# Editing a Minibinder Against Sll7044

The target is the Sll7044 protein of cyanobacteria (Cyanophyceae), possibly represented here by a single domain.

Target sequence: MKIVVFNGKGGVGKSTIAANLAVISASPLLDADPQATCCYWADRRGSNSPEVVDVSLGRVAIRLKALERAIVDLPGASVPGVHDALSVADVVLVPVVYDQATLDALPATLELARNAHRPTTMLLNRLHPRAHADGIVTSLAPLNVPICLTPVRERASHRDWWSQGLVAADFPDTDAGGDILQIWQWLQTQNYA

Starting binder, a helical miniprotein of 63 residues: MKFRLSEEEEEEAMRILGRLVEGKGDEEEIKKAMRKLKNATNPRGKRLYKLFRFFYRKRLARR

Computed backbone of the complex, before any changes:
């Protein structure tokens, strides 16, 4: 499965989601963000599991076509090359933080994904630990884009793991790691391609 | 080179580290894992020891 992680708005946790999916799926991680966030994480991790590759945005589509599995961390902006990268995905995964600034920007992100003519799904990220996802999922239904029912919740652990080259997916026996596994299993059932 | 952790020992250490990071896990279990890792000679074992030290110190600072 080739998953392209994208949101045109910054601060939604794209890189963390991409790294978690690469770990849980045992897939290569293509870092196409000019900030090289996943590459710095990989340096701290000190492991080739997963392999993390720095790829210029203009080269993502070619690299994806040569792979059967990959996770891509795209830039958080609408720049040249984003459309081509989205167009070769099996699925475009859109992390959503449930705050007004993110929600206001969300239609523009979904329009870019729609214009790539690829399956698109939303994933709630940084959800308050006590918040009920059901009401949020219902409020997003008018966008007519599928949403994974398992959220990634806001936890201090994610920042601590990230600082040490780890992600929740490294700890499947924890609540956070179990949620990543459940999200991955759900994605595998969606029959993308 | 004789103090190389087995794959099974590394997996168990990761499970214990996961509990520590969540603010859980038995204090004696954590300290035992740290003592075992302290003398690791392989890169993964050395990295695991550093991770345990980092998160254990954070746990103590929160008490």

The site centers on a target helix bearing Asp160, Trp161 and Gln164, with Leu166, Phe171 and Thr174 in nearby loops. The binder meets it with helices 1 and 3. All structures and outcomes here are computed rather than measured, so real binding may differ.

## E22L + K58A + R62K

Binder Glu22, in helix 1, touches target Thr174 and hydrogen-bonds to the backbone of the like-charged Asp175. In helix 3, Lys58 forms a salt bridge with target Asp160, while Arg62 has no steady partner. True or false: replacing all three would favor binding?

False; it is predicted to disfavor binding strongly. No reliable bound arrangement emerges. Losing the salt bridge may contribute, but the edits cannot be judged separately.

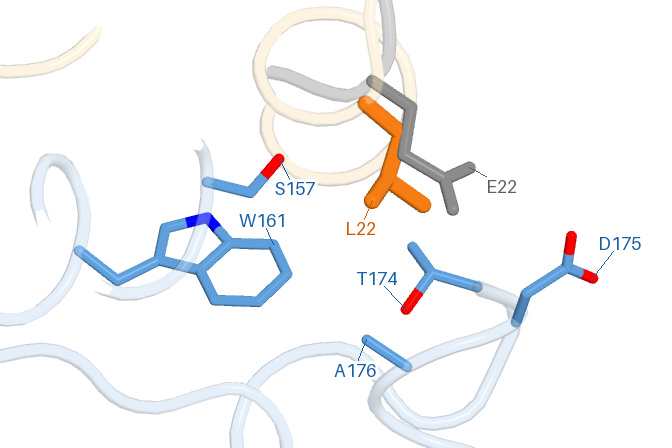
E22L laid onto the earlier pose, with the old side chain gray, the new one orange, and target residues including Trp161, Thr174 and Asp175 blue. Each close-up shows one of several predicted models, with close polar atoms joined by dashes; the description keeps to bonds found in a majority of the models.

## F54L

Binder Phe54, in helix 3, rests against target Gln164. Does leucine here improve or worsen binding?

It worsens predicted binding, and the binder's placement becomes uncertain. A flat ring may cover the glutamine better than a smaller, branched side chain.

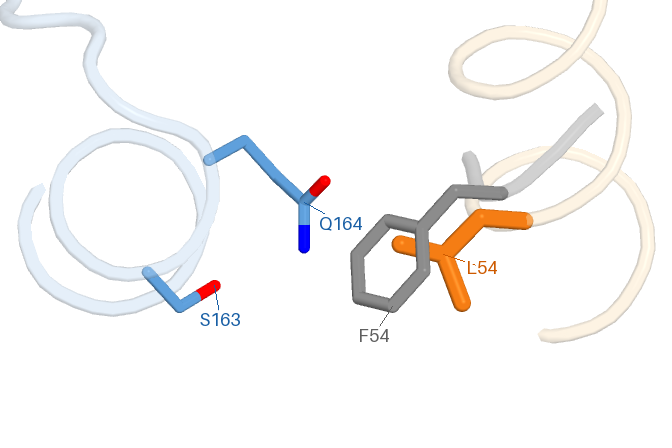
F54L beside target Ser163 and Gln164.

## L17V

Binder Leu17, in helix 1, makes a hydrophobic contact with target Phe171. How does a valine design compare with the best design so far?

It probably underperforms, and its position on the target is unresolved. Valine may be too short to reach the ring, and it is also less suited to helices.

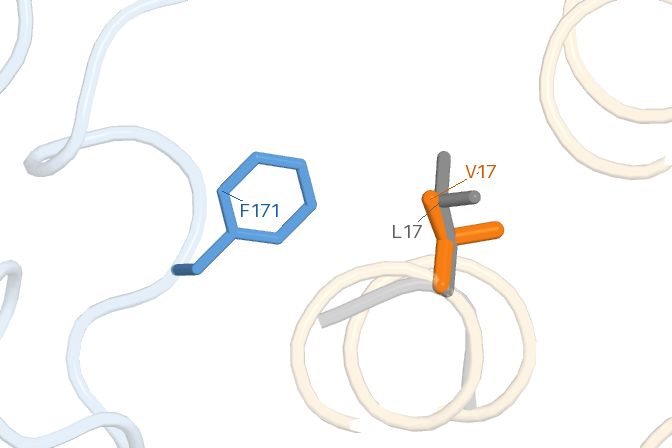
L17V beside target Phe171.

## K2R + K31E + R53E

Binder Lys2 lies in a loop, Lys31 in helix 2 and Arg53 in helix 3, none in steady contact with the target. Is this design expected to keep, gain or lose binding?

It is expected to keep it. The replacements also stay off the target, which may be why even charge reversals are tolerated. They are not carried forward.

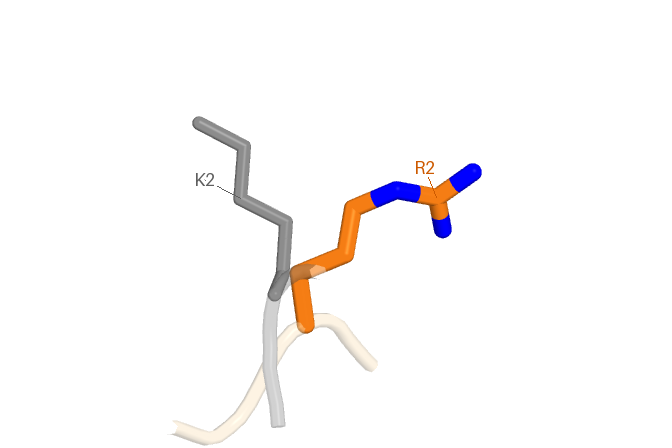
K2R, with no target residue close enough to draw.

## R47S + L51Q + F54S

In binder helix 3, Arg47 hydrogen-bonds to the backbone of target Gln164, Leu51 lies against Gln164 and Leu166, and Phe54 also touches Gln164. Do these edits leave binding better or worse?

Worse, according to the prediction, which yields no dependable pose. Polar replacements for Leu51 and Phe54 plausibly remove useful packing, though no edit is isolated.

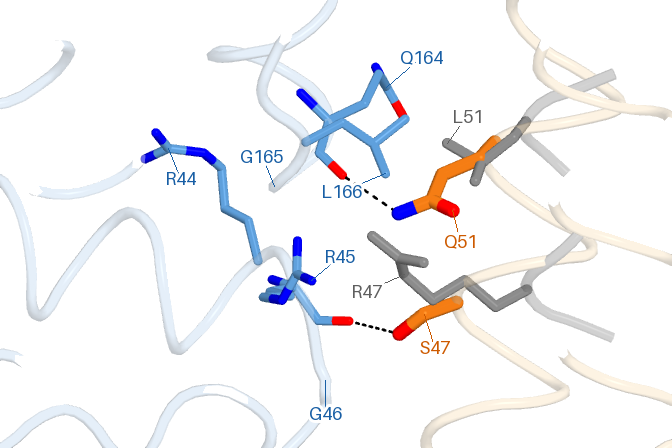
R47S and L51Q near target Arg44, Arg45, Gln164 and Leu166.

## K31E

Binder Lys31, in helix 2, has no lasting target contact. True or false: reversing its charge alone would favor binding?

False; predicted binding is essentially unaffected. Glu31 finds no partner either, as expected outside the interface. The starting binder remains the best design so far.

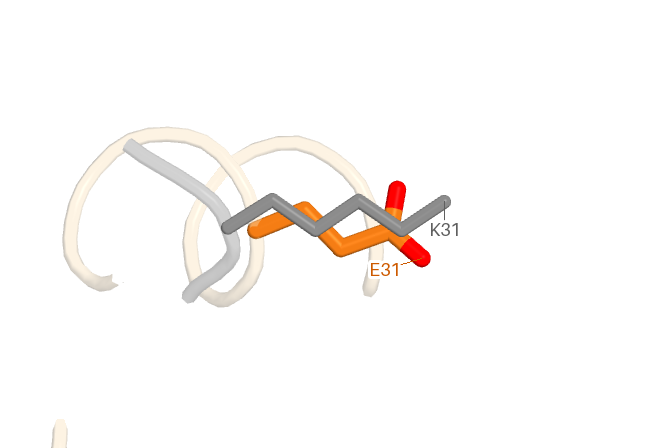
K31E, with no target residue within drawing range.

## M14S + V21I + R62K

In binder helix 1, Met14 touches target Phe171 and Val21 touches target Trp161. Arg62, in helix 3, has no steady contact. Can you tell whether this combination improves or worsens binding?

It greatly worsens predicted binding, leaving no trustworthy pose. Serine may uncover Phe171, or isoleucine may crowd Trp161, but neither is tested alone.

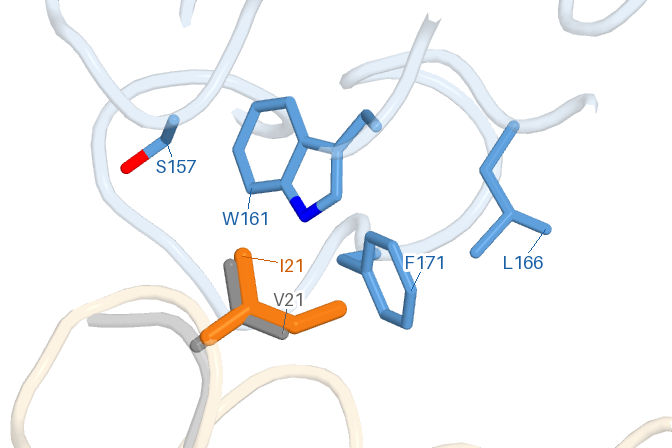
V21I laid onto the earlier pose, near target Ser157, Trp161 and Phe171.

## V21S

Binder Val21 presents a nonpolar side chain to target Trp161. How does a design with serine here compare with the best design so far?

It is predicted to outperform it by a wide margin, and V21S is carried forward. Ser21 still touches Trp161, now hydrogen-bonds to it, and makes a backbone hydrogen bond with target Ser157. Binder Glu22 gains a salt bridge with target Arg155 and contact with Trp161, and no longer sits near the negative Asp175. A small hydroxyl side chain seems to suit tryptophan, whose ring carries a hydrogen-bonding NH, and may let the helix settle more favorably.

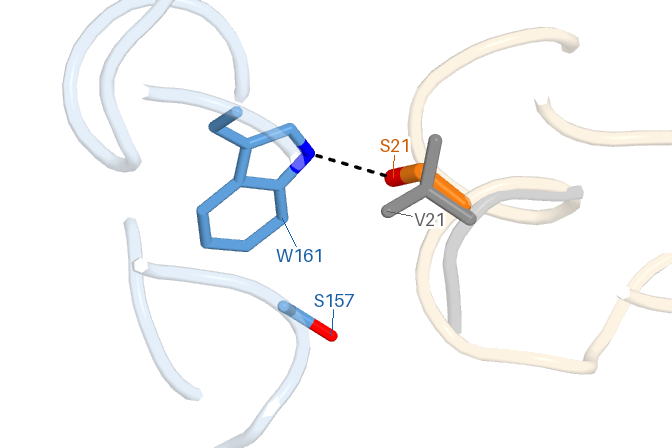
V21S beside target Ser157 and Trp161.

## M14E + E22S + L51F

Binder Met14 touches target Phe171, Glu22 pairs with target Arg155 and lies against Trp161 and Thr174, and Leu51 meets target Gln164 and Leu166. Should we expect this design to keep, gain or lose binding?

It is predicted to lose a great deal. Glu14 and Ser22 only graze the target. Phe51 keeps leucine's partners and binder Phe55 reaches Leu166, but binder Arg47 loses its bond to Gln164. Weaker packing along helix 1 is a plausible cause, though the larger Phe51 could contribute.

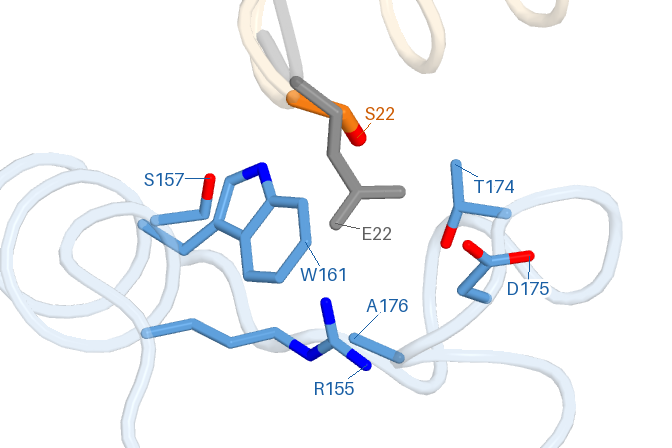
E22S near target Arg155, Ser157, Trp161 and Thr174.

## K50N

Binder Lys50 sits in helix 3 without steadily touching the target. Does asparagine leave binding better or worse?

Neither; predicted binding looks about equal. Asn50 makes no steady contact either, probably explaining the tolerance, and this design is set aside.

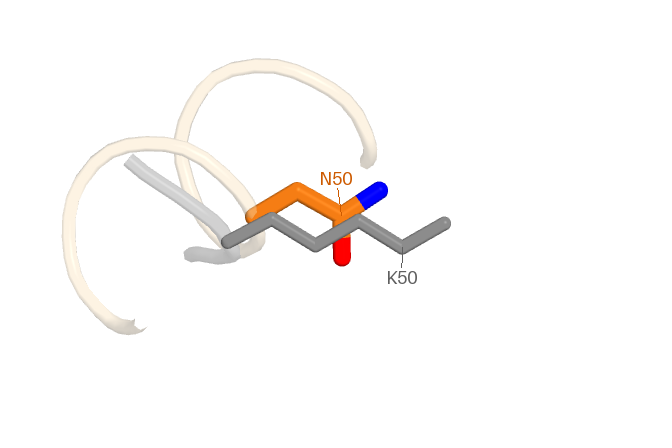
K50N, with no target residue near enough to show.

## R47A + K50N + L51A

Binder Arg47 now hydrogen-bonds to the backbone of target Arg44, Arg45 and Gln164 and leans on Arg45. Binder Lys50 is free, and Leu51 touches target Gln164 and Leu166. True or false: shortening all three would favor binding?

True; predicted binding improves, and all three edits join V21S. Ala47 touches Arg45, Ala51 touches Gln164, and Asn50 just brushes Gln164. Binder Pro43 now meets target Gly46, binder Arg44 bonds to the backbone of target Arg45, and binder Met14 reaches target Asp170. Glu22 gives up its salt bridge and its Trp161 contact.

Smaller side chains may let the start of helix 3 approach more closely. K50N alone is neutral, which points toward the alanines without separating their effects.

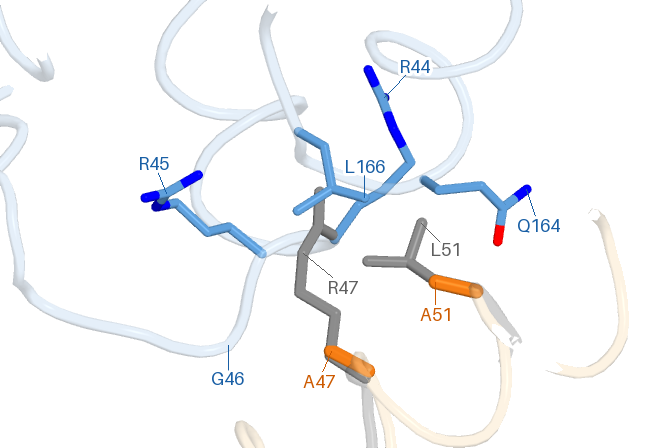
R47A and L51A, with the old binder laid onto the new pose, near target Arg45, Gly46 and Gln164.

## A47R

Binder Ala47 sits against target Arg45. Does restoring arginine improve or worsen binding?

It sharply worsens predicted binding. Arg47 contacts target Arg44 and Gly46, while binder Pro43 and Arg44 lose their hold on Gly46, including a hydrogen bond between backbones. The long, positive side chain probably obstructs close approach to this arginine-bearing stretch.

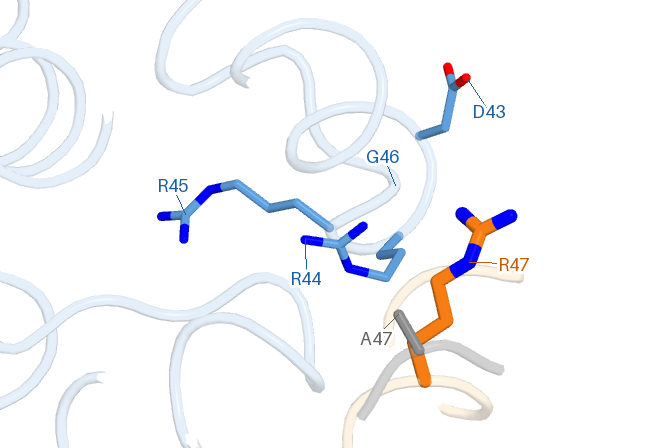
A47R beside target Asp43, Arg44, Arg45 and Gly46.

## S21H + A51R + F54Y

Binder Ser21 hydrogen-bonds to target Trp161, Ala51 touches target Gln164, and Phe54 spans target Asp160 and Gln164. How does this design compare with the best design so far?

It probably underperforms badly, with no clear placement on the target. Each edit adds bulk at a contact, so crowding is plausible, but the blame cannot be divided.

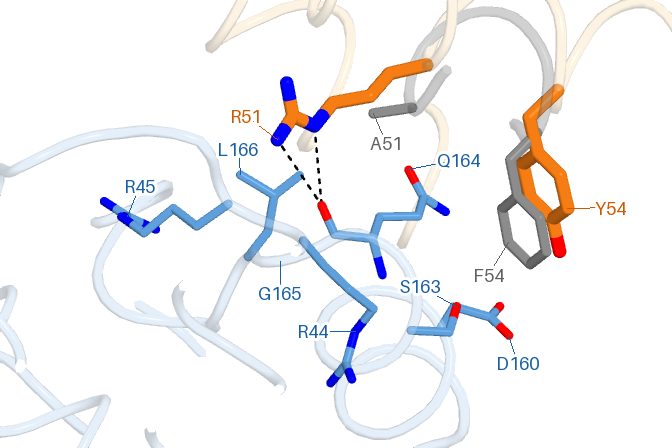
A51R and F54Y near target Arg45, Asp160 and Gln164.

## S21V + A47R + A51L

Binder Ser21, Ala47 and Ala51 meet target Trp161, Arg45 and Gln164, respectively. Would restoring the starting residues keep, gain or lose binding?

A large loss is expected. Val21 touches Trp161 and Phe171 but lacks the hydrogen bond to tryptophan. Arg47 bonds to the target backbone and Leu51 regains Leu166, yet binder Met14, Pro43 and Arg44 lose their respective links to target Asp170, Gly46 and the Arg45 backbone. Binder Glu22 returns beside the like-charged Asp175. The larger residues apparently make their own contacts at the expense of the overall fit.

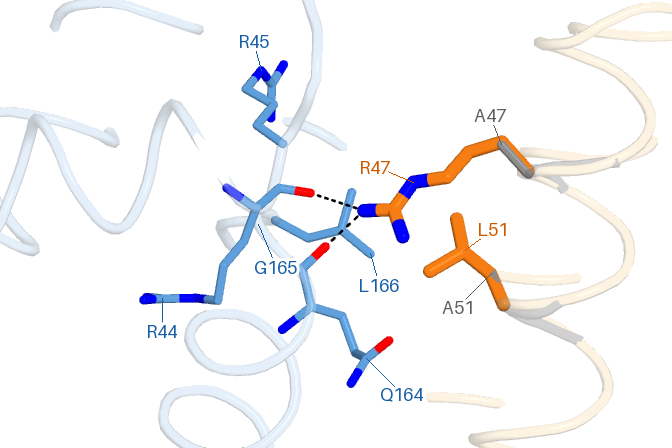
A47R and A51L, with the old binder laid onto the new pose, near target Arg44, Gln164 and Leu166.

## F54R

Binder Phe54 lies across target Asp160 and Gln164. Does arginine leave binding better or worse?

Worse, in the prediction. Arg54 keeps the Gln164 contact but forms no salt bridge with Asp160, and binder Ala47 parts from target Arg45. As with leucine, the replacement seems a poor substitute for the flat ring.

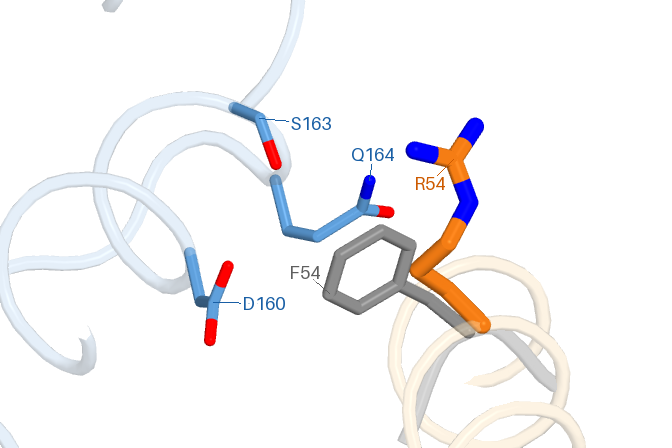
F54R beside target Asp160, Ser163 and Gln164.

## E22Y + R44S + N50Q

Binder Glu22 touches target Thr174, and Asn50 skims target Gln164. Binder Arg44, in helix 3, hydrogen-bonds to the backbone of target Arg45 and Gly46 and rests on Gly46 and Ser47, despite Arg45's nearby positive charge. True or false: these edits would favor binding?

False; they are predicted to disfavor it strongly, and no reliable pose remains. Losing the arginine side chain or adding a bulky tyrosine could be responsible.

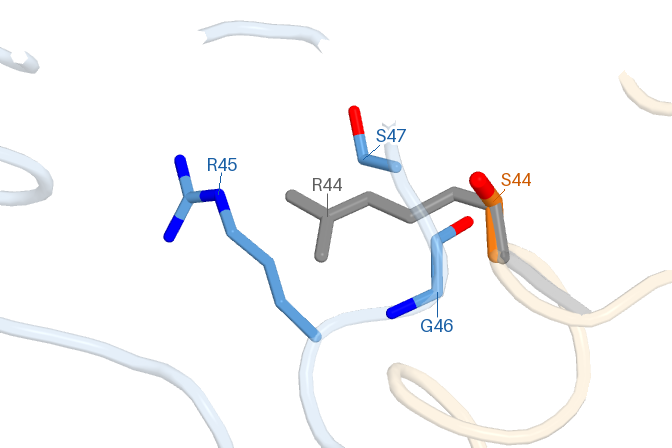
R44S laid onto the earlier pose, beside target Arg45, Gly46 and Ser47.

## What the target asks of a binder

The best design overall is V21S + R47A + K50N + L51A, predicted to bind far better than the start, with a confidently modelled interface.

Final sequence: MKFRLSEEEEEEAMRILGRLSEGKGDEEEIKKAMRKLKNATNPRGKALYNAFRFFYRKRLARR

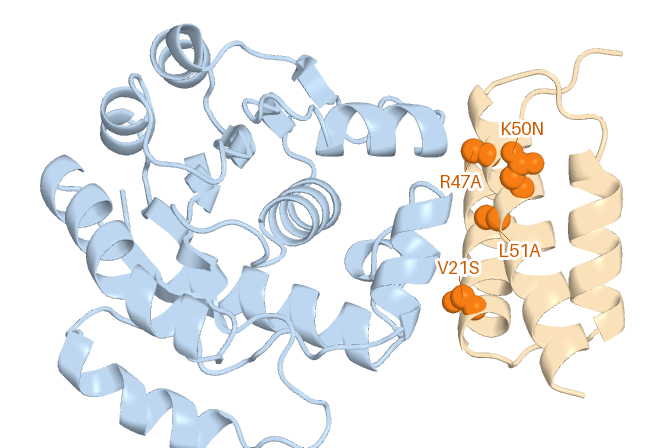
The final complex, with the target pale blue, the binder pale orange, and the side chains of V21S + R47A + K50N + L51A as orange spheres.

In binder helix 1, the predictions favor hydrophobic Met14 and Leu17 against target Phe171, and a small, hydrogen-bonding Ser21 beside target Trp161. In helix 3, they favor alanine at 47, and probably 51, apparently letting Pro43 and Arg44 reach the target loop at Gly46. Aromatic Phe54 and Phe55 cover target Asp160, Trp161 and Gln164, while positive Lys58 pairs with Asp160.

Single edits support the choices at binder positions 17, 21, 47 and 54; the rest lean on contacts or combined edits. The predictions argue against shortening Leu17, replacing the ring of Phe54, or adding bulk where helix 3 approaches the target, even when a longer side chain offers contacts of its own.